Nanobody designs against L-dopachrome isomerase

The target was L-dopachrome isomerase from core chlorophytes, possibly a single domain of it: MPVLKVITNVRPFKPTVPVPKPVGSPQKPVKPPVVTGADMGHPDGLLKDLSTAVTTGIGKPEAYVCCTVTLDQPIIFGGTEDPAAFADIHSIGSIGGEKNKQISAKVAAVLEEKLGIPSDRFYMQFHDSAPSDFGFKGSTF

The starting nanobody, with both chains numbered sequentially rather than by an antibody scheme: QVQLQESGGGLVQAGGSLRLSCAASGSLSSNPMTGWYRQAPGKQREFVAISLGEIKEYAGSVKGRFTISRDNAKNTVYLQMNSLEPEDTAVYYCNVFVGARDYWGQGTQVTVSA

Backbone model:
Amino acid sequence: MPVLKVITNVRPFKPTVPVPKPVGSPQKPVKPPVVTGADMGHPDGLLKDLSTAVTTGIGKPEAYVCCTVTLDQPIIFGGTEDPAAFADIHSIGSIGGEKNKQISAKVAAVLEEKLGIPSDRFYMQFHDSAPSDFGFKGSTF
Amino acid sequence: QVQLQESGGGLVQAGGSLRLSCAASGSLSSNPMTGWYRQAPGKQREFVAISLGEIKEYAGSVKGRFTISRDNAKNTVYLQMNSLEPEDTAVYYCNVFVGARDYWGQGTQVTVSA
């Protein structure tokens, strides 16, 4: 049930630079390549490390953890466009108070290690959801 | 791989002070998340303090009495515990979170007598 959403102005690290296709018509369709984290422009292991940070910070099974990262978004923070982020975390319980300090620190550690975002250049907002406000398997919890 | 060894626990009278040390071996990042937790008999392990760079956070019950610090040259994390109370009696554990993994020491006993 935990969902972590991260938005950052950090640019894609390793964009796949396609070889320009010859200009001509018609061309045969090309099979889509297998997409990896590197092909999507973020470091290998970024999503996995965020998922582990959420799992261990909240104390819920990783099978219920969902993480997403949106790169290359315009952000100004503290008057500068240096590396920054905004994060939302939604959970059905298992957050609040002292626990939020630990969760915030773990996410901050991953963002600094993987994206170079200093811990003082992003906000993280915590949302405690009722089970009936969280949809899953065509129903709610 | 990170290995942690706590030291500095013992018996102390209420109002006294202790300094716990946690020696880390293995590779740490330049800015690891470090922390201290404690577990009293019959209770769940609870958060005491964490440090990430210049940011330090404490449990409400110890704020103002306990201070987390680090000596980068010695690769050692400290917990200075002042104005100790009998309720501080617990096994204290060092923690490091690096590479998205938690590493734990074996713990050191702190006993505060009335």

All structures and binding outcomes here were predicted by computation, and none came from an assay.

Model output for the first design, G53S/E57D/A100G, was greatly impaired binding, with no reliable pose. In the starting binder, Glu57 of CDR2 formed a salt bridge with target Lys101, Ala100 of CDR3 rested against target Asp49, and Gly53 made no lasting contact. The mutations shortened two contacting side chains and removed a flexible glycine, but their effects could not be separated. The starting sequence remained the template.

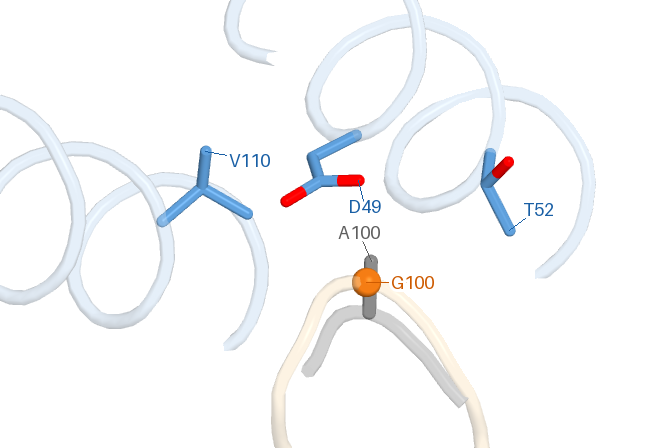
A100G near target Asp49, Thr52 and Val110, with the old side chain in gray, the new in orange and target residues in blue. Dashes in these pictures mark polar contacts in a single prediction; only those that persist from model to model count as bonds in the text.

The I50Y/F97V variant was predicted to lose much of the template's affinity and could not be placed with confidence. Phe97 in CDR3 had packed against Ala53, Lys106 and Ala109 on the target's helices, a spread that valine was probably too short to cover. Tyrosine also added bulk in CDR2, where Ile50 had only grazed target Lys101, Gln102 and Ala105. Neither mutation was kept.

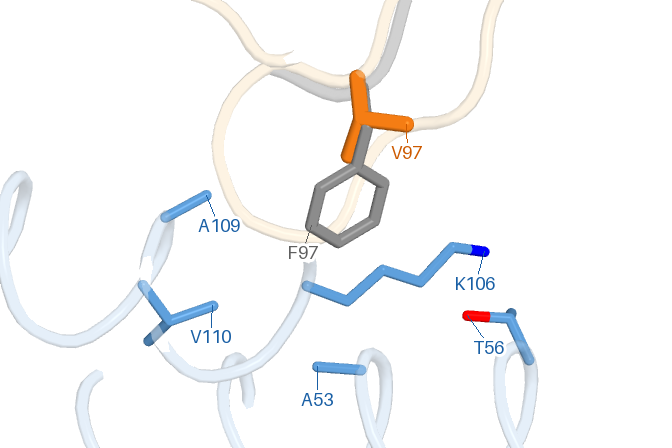
F97V laid onto the template's pose, with target Ala53, Lys106, Ala109 and Val110.

When F97D/A100Y was introduced, predicted binding weakened sharply, and again no dependable pose emerged. Aspartate put a charge where the Phe97 ring had made largely nonpolar contacts, which would be costly to bury. Tyrosine may also have been too large for the space between Ala100 and target Asp49. The template stayed as it was.

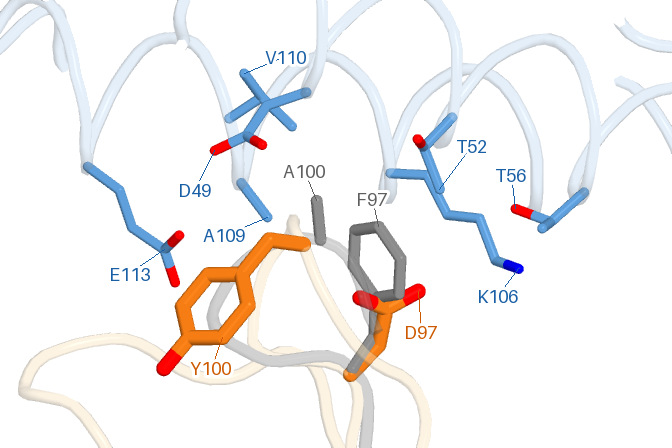
F97D/A100Y laid onto the template's pose, with target Asp49, Thr52, Lys106 and Ala109.

The computed effect of S29D/A59R/D102Y on binding was strongly negative, leaving no trustworthy complex. Binder Ser29 and Ala59 had only brushed target Glu113 and Glu98, respectively, whereas Asp102 in CDR3 had formed a salt bridge with target Lys106. Losing that charge pair was a plausible cause, though so was placing an aspartate near Glu113. The design was dropped.

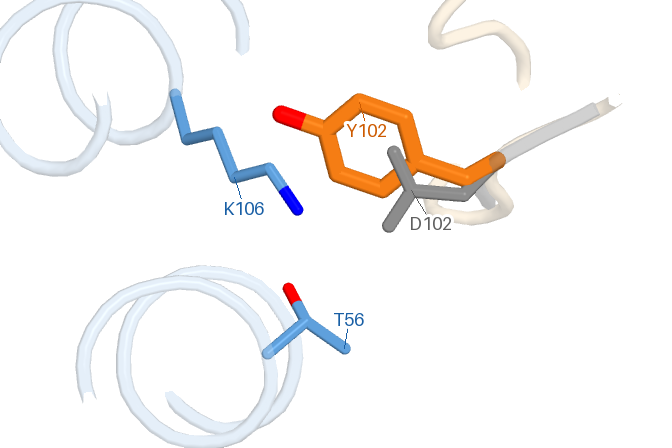
D102Y laid onto the template's pose, with target Thr56 and Lys106.

In the predictions, L52V/Y58F appeared to be roughly neutral. In CDR2, Leu52 had packed against target Ala108 and Ser119, and the shorter valine leaned on Ala105 instead. Binder residue 58 hydrogen-bonded to target Lys101 through its backbone, so the bond survived removal of the tyrosine hydroxyl. The template was not replaced.

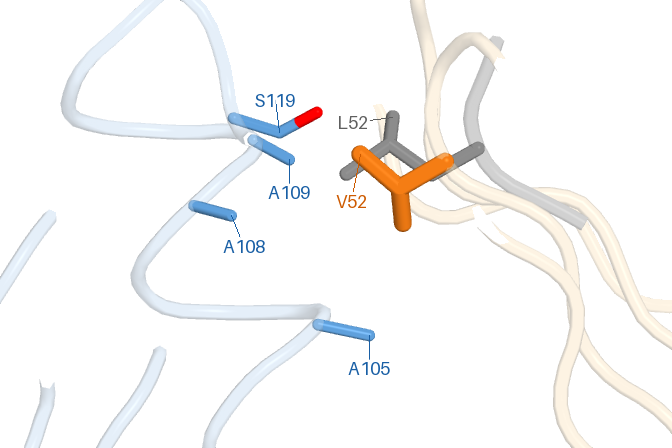
L52V with target Ala105, Ala108, Ala109 and Ser119.

The binder bearing P32L/M33L/E57D was predicted to stick to the target better than the template. In CDR1, Leu33 kept methionine's contacts with target Ala105 and Lys106 and added Ala109, suggesting a good fit on this alanine-rich helix face. Binder Asp57 preserved the salt bridge to target Lys101, and position 32 made no stable contact before or after. No mutation could be credited alone, and all three entered the template.

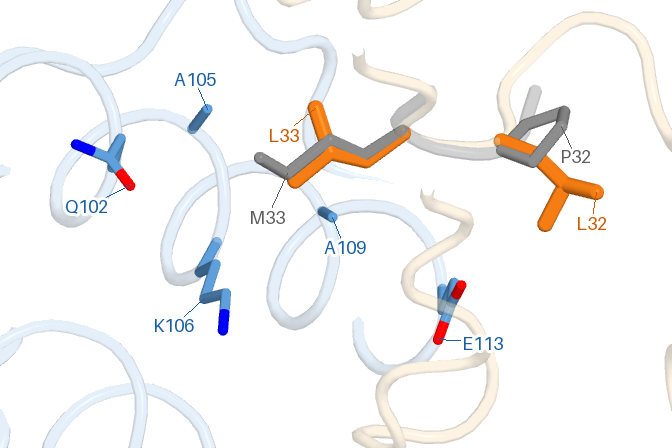
M33L and P32L with target Ala105, Lys106, Ala109 and Glu113.

Model output for E54G/V98R was improved binding. The contacts did not explain it: CDR2 position 54 stayed clear of the target, and Arg98 in CDR3 only skimmed target Glu113, as valine had. Removing an acid and adding a base may have suited the acidic patch around Glu113, but no new salt bridge appeared. This design became the template.

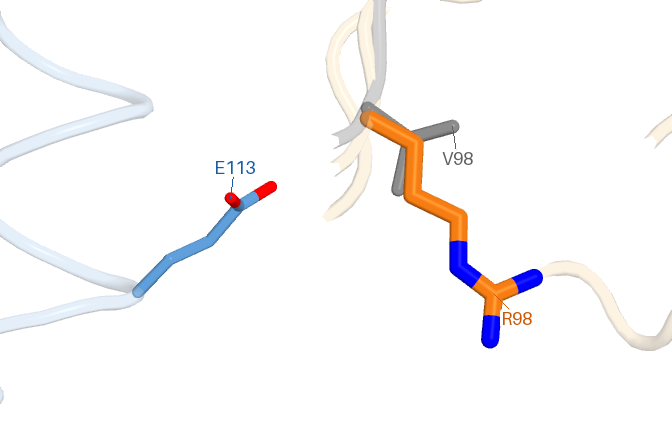
V98R with target Glu113.

The S30D/A100G variant was expected to lose affinity. Binder Ala100 had packed on target Asp49 and Thr52, and glycine, lacking the methyl group, hardly reached them. Position 30 in CDR1 had no regular contact as serine or aspartate. Either the thinner packing or the added charge could have mattered, and the pair was set aside.

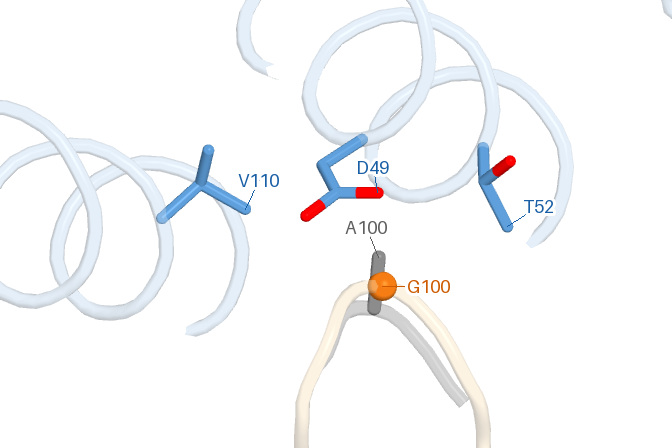
A100G with target Asp49, Thr52 and Val110.

With L52G/I55Y introduced into CDR2, modelled binding weakened. Glycine gave up the packing of Leu52 on target Ala108 and Ala109. Tyr55 reached target Ala105 and Ser119, where isoleucine had made no lasting contact, and hydrogen bonds appeared from binder Asn31 to target Glu112 and from the binder's Gly53 backbone to Ser119. These additions apparently did not make up for the missing leucine, and the template stood.

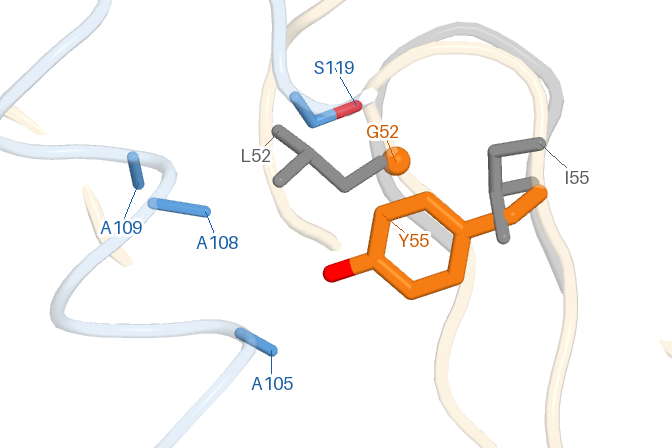
L52G and I55Y with target Ala105, Ala108, Ala109 and Ser119.

The predicted effect of L33E/D57T was severely negative, and no credible pose was found. Glutamate put a charge where binder Leu33 had packed on target Ala105 and Lys106, while threonine could not replace the salt bridge from binder Asp57 to target Lys101. Either change might have been enough, and both were discarded.

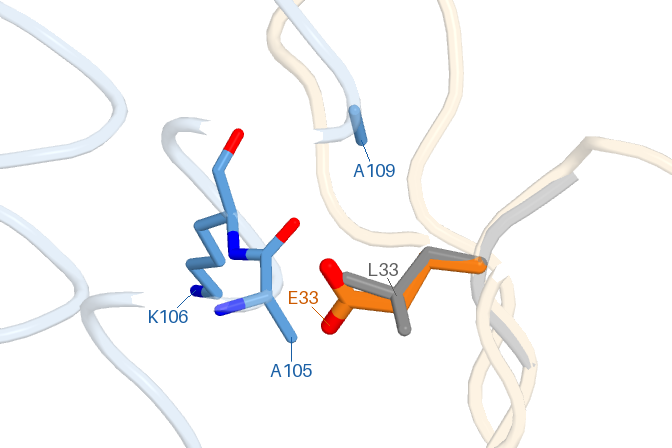
L33E laid onto the template's pose, with target Ala105, Lys106 and Ala109.

By computation, T34V/I55Y/A100G appeared to compromise binding. Binder Tyr55 packed against target Asp120 and hydrogen-bonded to it, Gly100 again loosened the contact with target Asp49 and Thr52, and CDR1 position 34 stayed out of the interface. For a second time, a design with new Tyr55 contacts fell short, although the cause was not isolated. Nothing was carried forward.

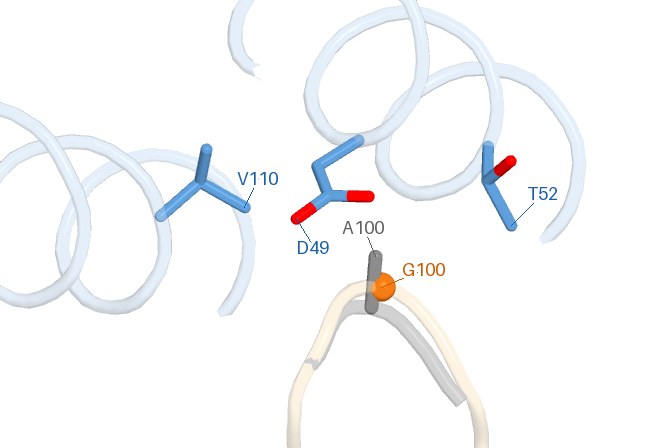
A100G beside target Asp49, Thr52 and Val110.

The binder bearing L52E/A59K/R98H was modelled as sticking far worse than the template, without a convincing pose. Binder Ala59 and Arg98 had been marginal contacts, near target Glu98 and Glu113. Leu52 had sat on target Ala108 and Ala109, whose methyl groups offer a carboxylate no partner, making L52E a likely contributor. The template was retained.

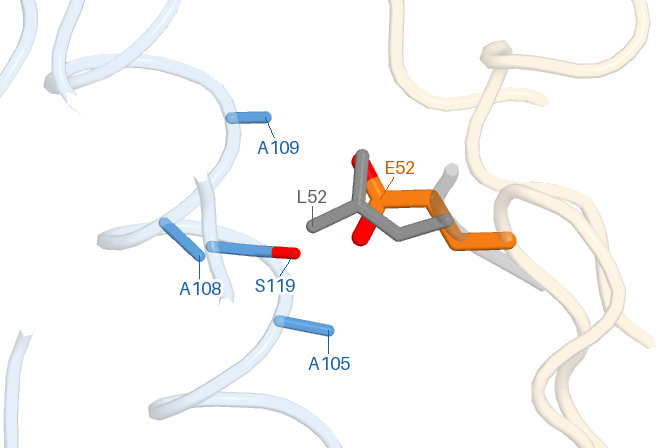
L52E with target Ala105, Ala108, Ala109 and Ser119.

Model output for N31V/A100G was stronger binding. In CDR1, Val31 gave up asparagine's contact with target Glu112, and neighboring Leu32 packed there instead. Binder Gly100 lay only lightly against target Asp49, Thr52 and Ala53, and binder Leu52 lost its contact with target Ala108. The CDR1 rearrangement may have helped, though the contacts gave no clear explanation. A100G had also been in three weaker designs, so its effect evidently depended on, or was outweighed by, the accompanying mutations. Both changes joined the template.

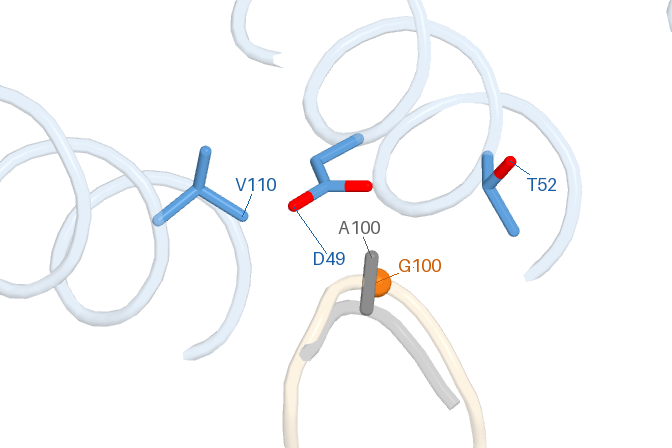
A100G alongside target Asp49, Thr52 and Val110.

The G99Y/D102T variant was predicted to lose affinity heavily and had no well-defined pose. In CDR3, Gly99 had hydrogen-bonded through its backbone to target Glu113, a close approach that a bulky ring could have disturbed. Threonine also removed the charge that paired binder Asp102 with target Lys106. The design was not pursued.

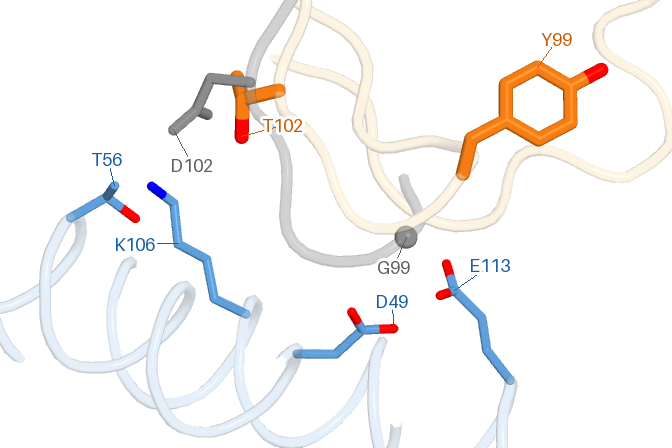
D102T and G99Y laid onto the template's pose, with target Asp49, Lys106 and Glu113.

When I50L/L52R was introduced, computed binding fell steeply. Binder Leu52 had packed on target Ala109 and Ser119. Arginine instead packed on Ala105 and Ala108, hydrogen-bonded to Ser119 and the Ala108 backbone, and formed a salt bridge with Glu112. Binder Leu50 also pressed on target Gln102 and Ala105, more firmly than isoleucine had met the helix. The richer contacts did not account for the decline, which might have reflected the cost of partly burying arginine or crowding at position 50. The template was unchanged.

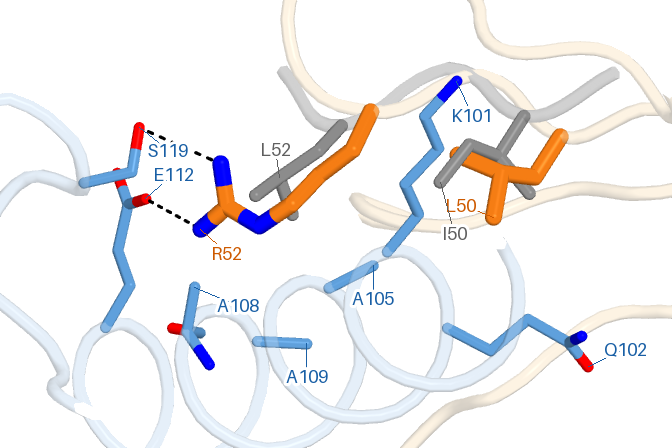
L52R and I50L with target Gln102, Ala105, Ala108, Glu112 and Ser119.

The modelled effect of F97Q/D102T on binding was markedly negative, with no reliable placement. Binder Phe97 now covered target Ala53, Lys106, Ala109 and Val110, a mostly nonpolar patch poorly suited to glutamine. Binder Asp102 had held the charged end of the same lysine, so both grips on Lys106 were altered at once. Neither mutation was adopted.

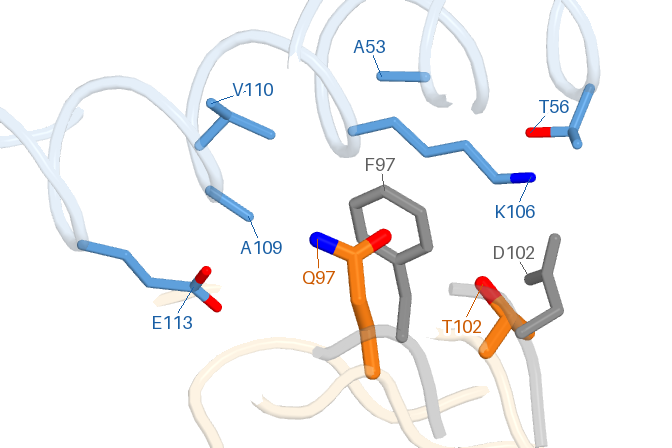
F97Q/D102T laid onto the template's pose, with target Ala53, Lys106, Ala109 and Val110.

In the calculations, L52Q/F97L/D102Q appeared to compromise binding badly, and the pose was uncertain. Leucine kept binder position 97 hydrophobic but lacked the broad ring. The glutamines removed the Asp102 salt bridge to target Lys106 and put a polar group where Leu52 had met target Ala109 and Ser119. Their shares could not be assigned, and the template was kept.

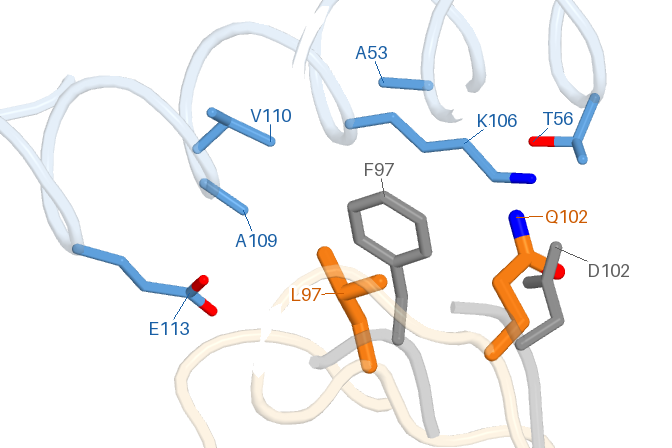
F97L/D102Q laid onto the template's pose, with target Ala53, Lys106, Ala109 and Val110.

The best design overall carried N31V/P32L/M33L/E54G/E57D/V98R/A100G and was predicted to bind far better than the start, with a confidently modelled interface: QVQLQESGGGLVQAGGSLRLSCAASGSLSSVLLTGWYRQAPGKQREFVAISLGGIKDYAGSVKGRFTISRDNAKNTVYLQMNSLEPEDTAVYYCNVFRGGRDYWGQGTQVTVSA

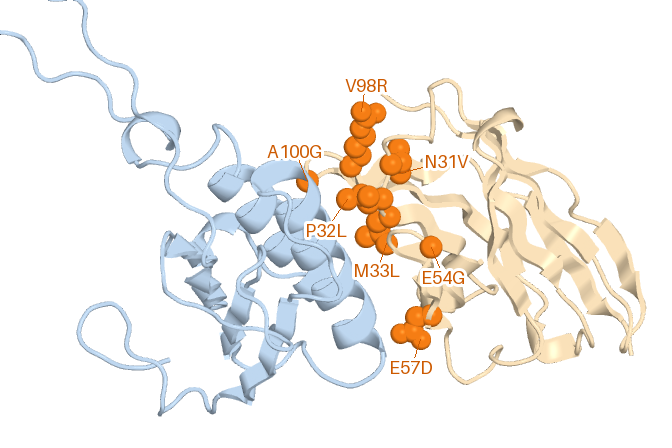
The final complex, with the target in pale blue, the binder in pale orange and side chains that differ from the start as orange spheres.

The predictions favored a binder that covered the target's helical face from Glu98 to Glu113 with nonpolar side chains and paired its two lysines with acids. Binder Phe97 filled the patch at target Ala53, Lys106, Ala109 and Val110, Leu33 lay over Ala105, Lys106 and Ala109, and Leu32 met Glu112. Position 52 appeared to suit a medium-sized hydrophobic residue, leucine or valine. Binder Asp102 paired with target Lys106, and aspartate or glutamate at binder position 57 with Lys101. From the framework, Tyr37 hydrogen-bonded to target Gln102 and Phe47 packed on Glu98, Lys101 and Gln102, though neither was varied. The backbones of binder Tyr58, Gly60 and Gly99 bonded to target Lys101, Glu98 and Glu113, respectively.

The predictions disfavored designs that replaced Phe97 or Gly99, removed the acid at 57 or 102, put a charge at 33, or made 52 polar, charged or glycine. Every design combined mutations, so these preferences were inferred rather than isolated. Extra contacts, as with Tyr55 and Arg52, did not by themselves mean better predicted binding.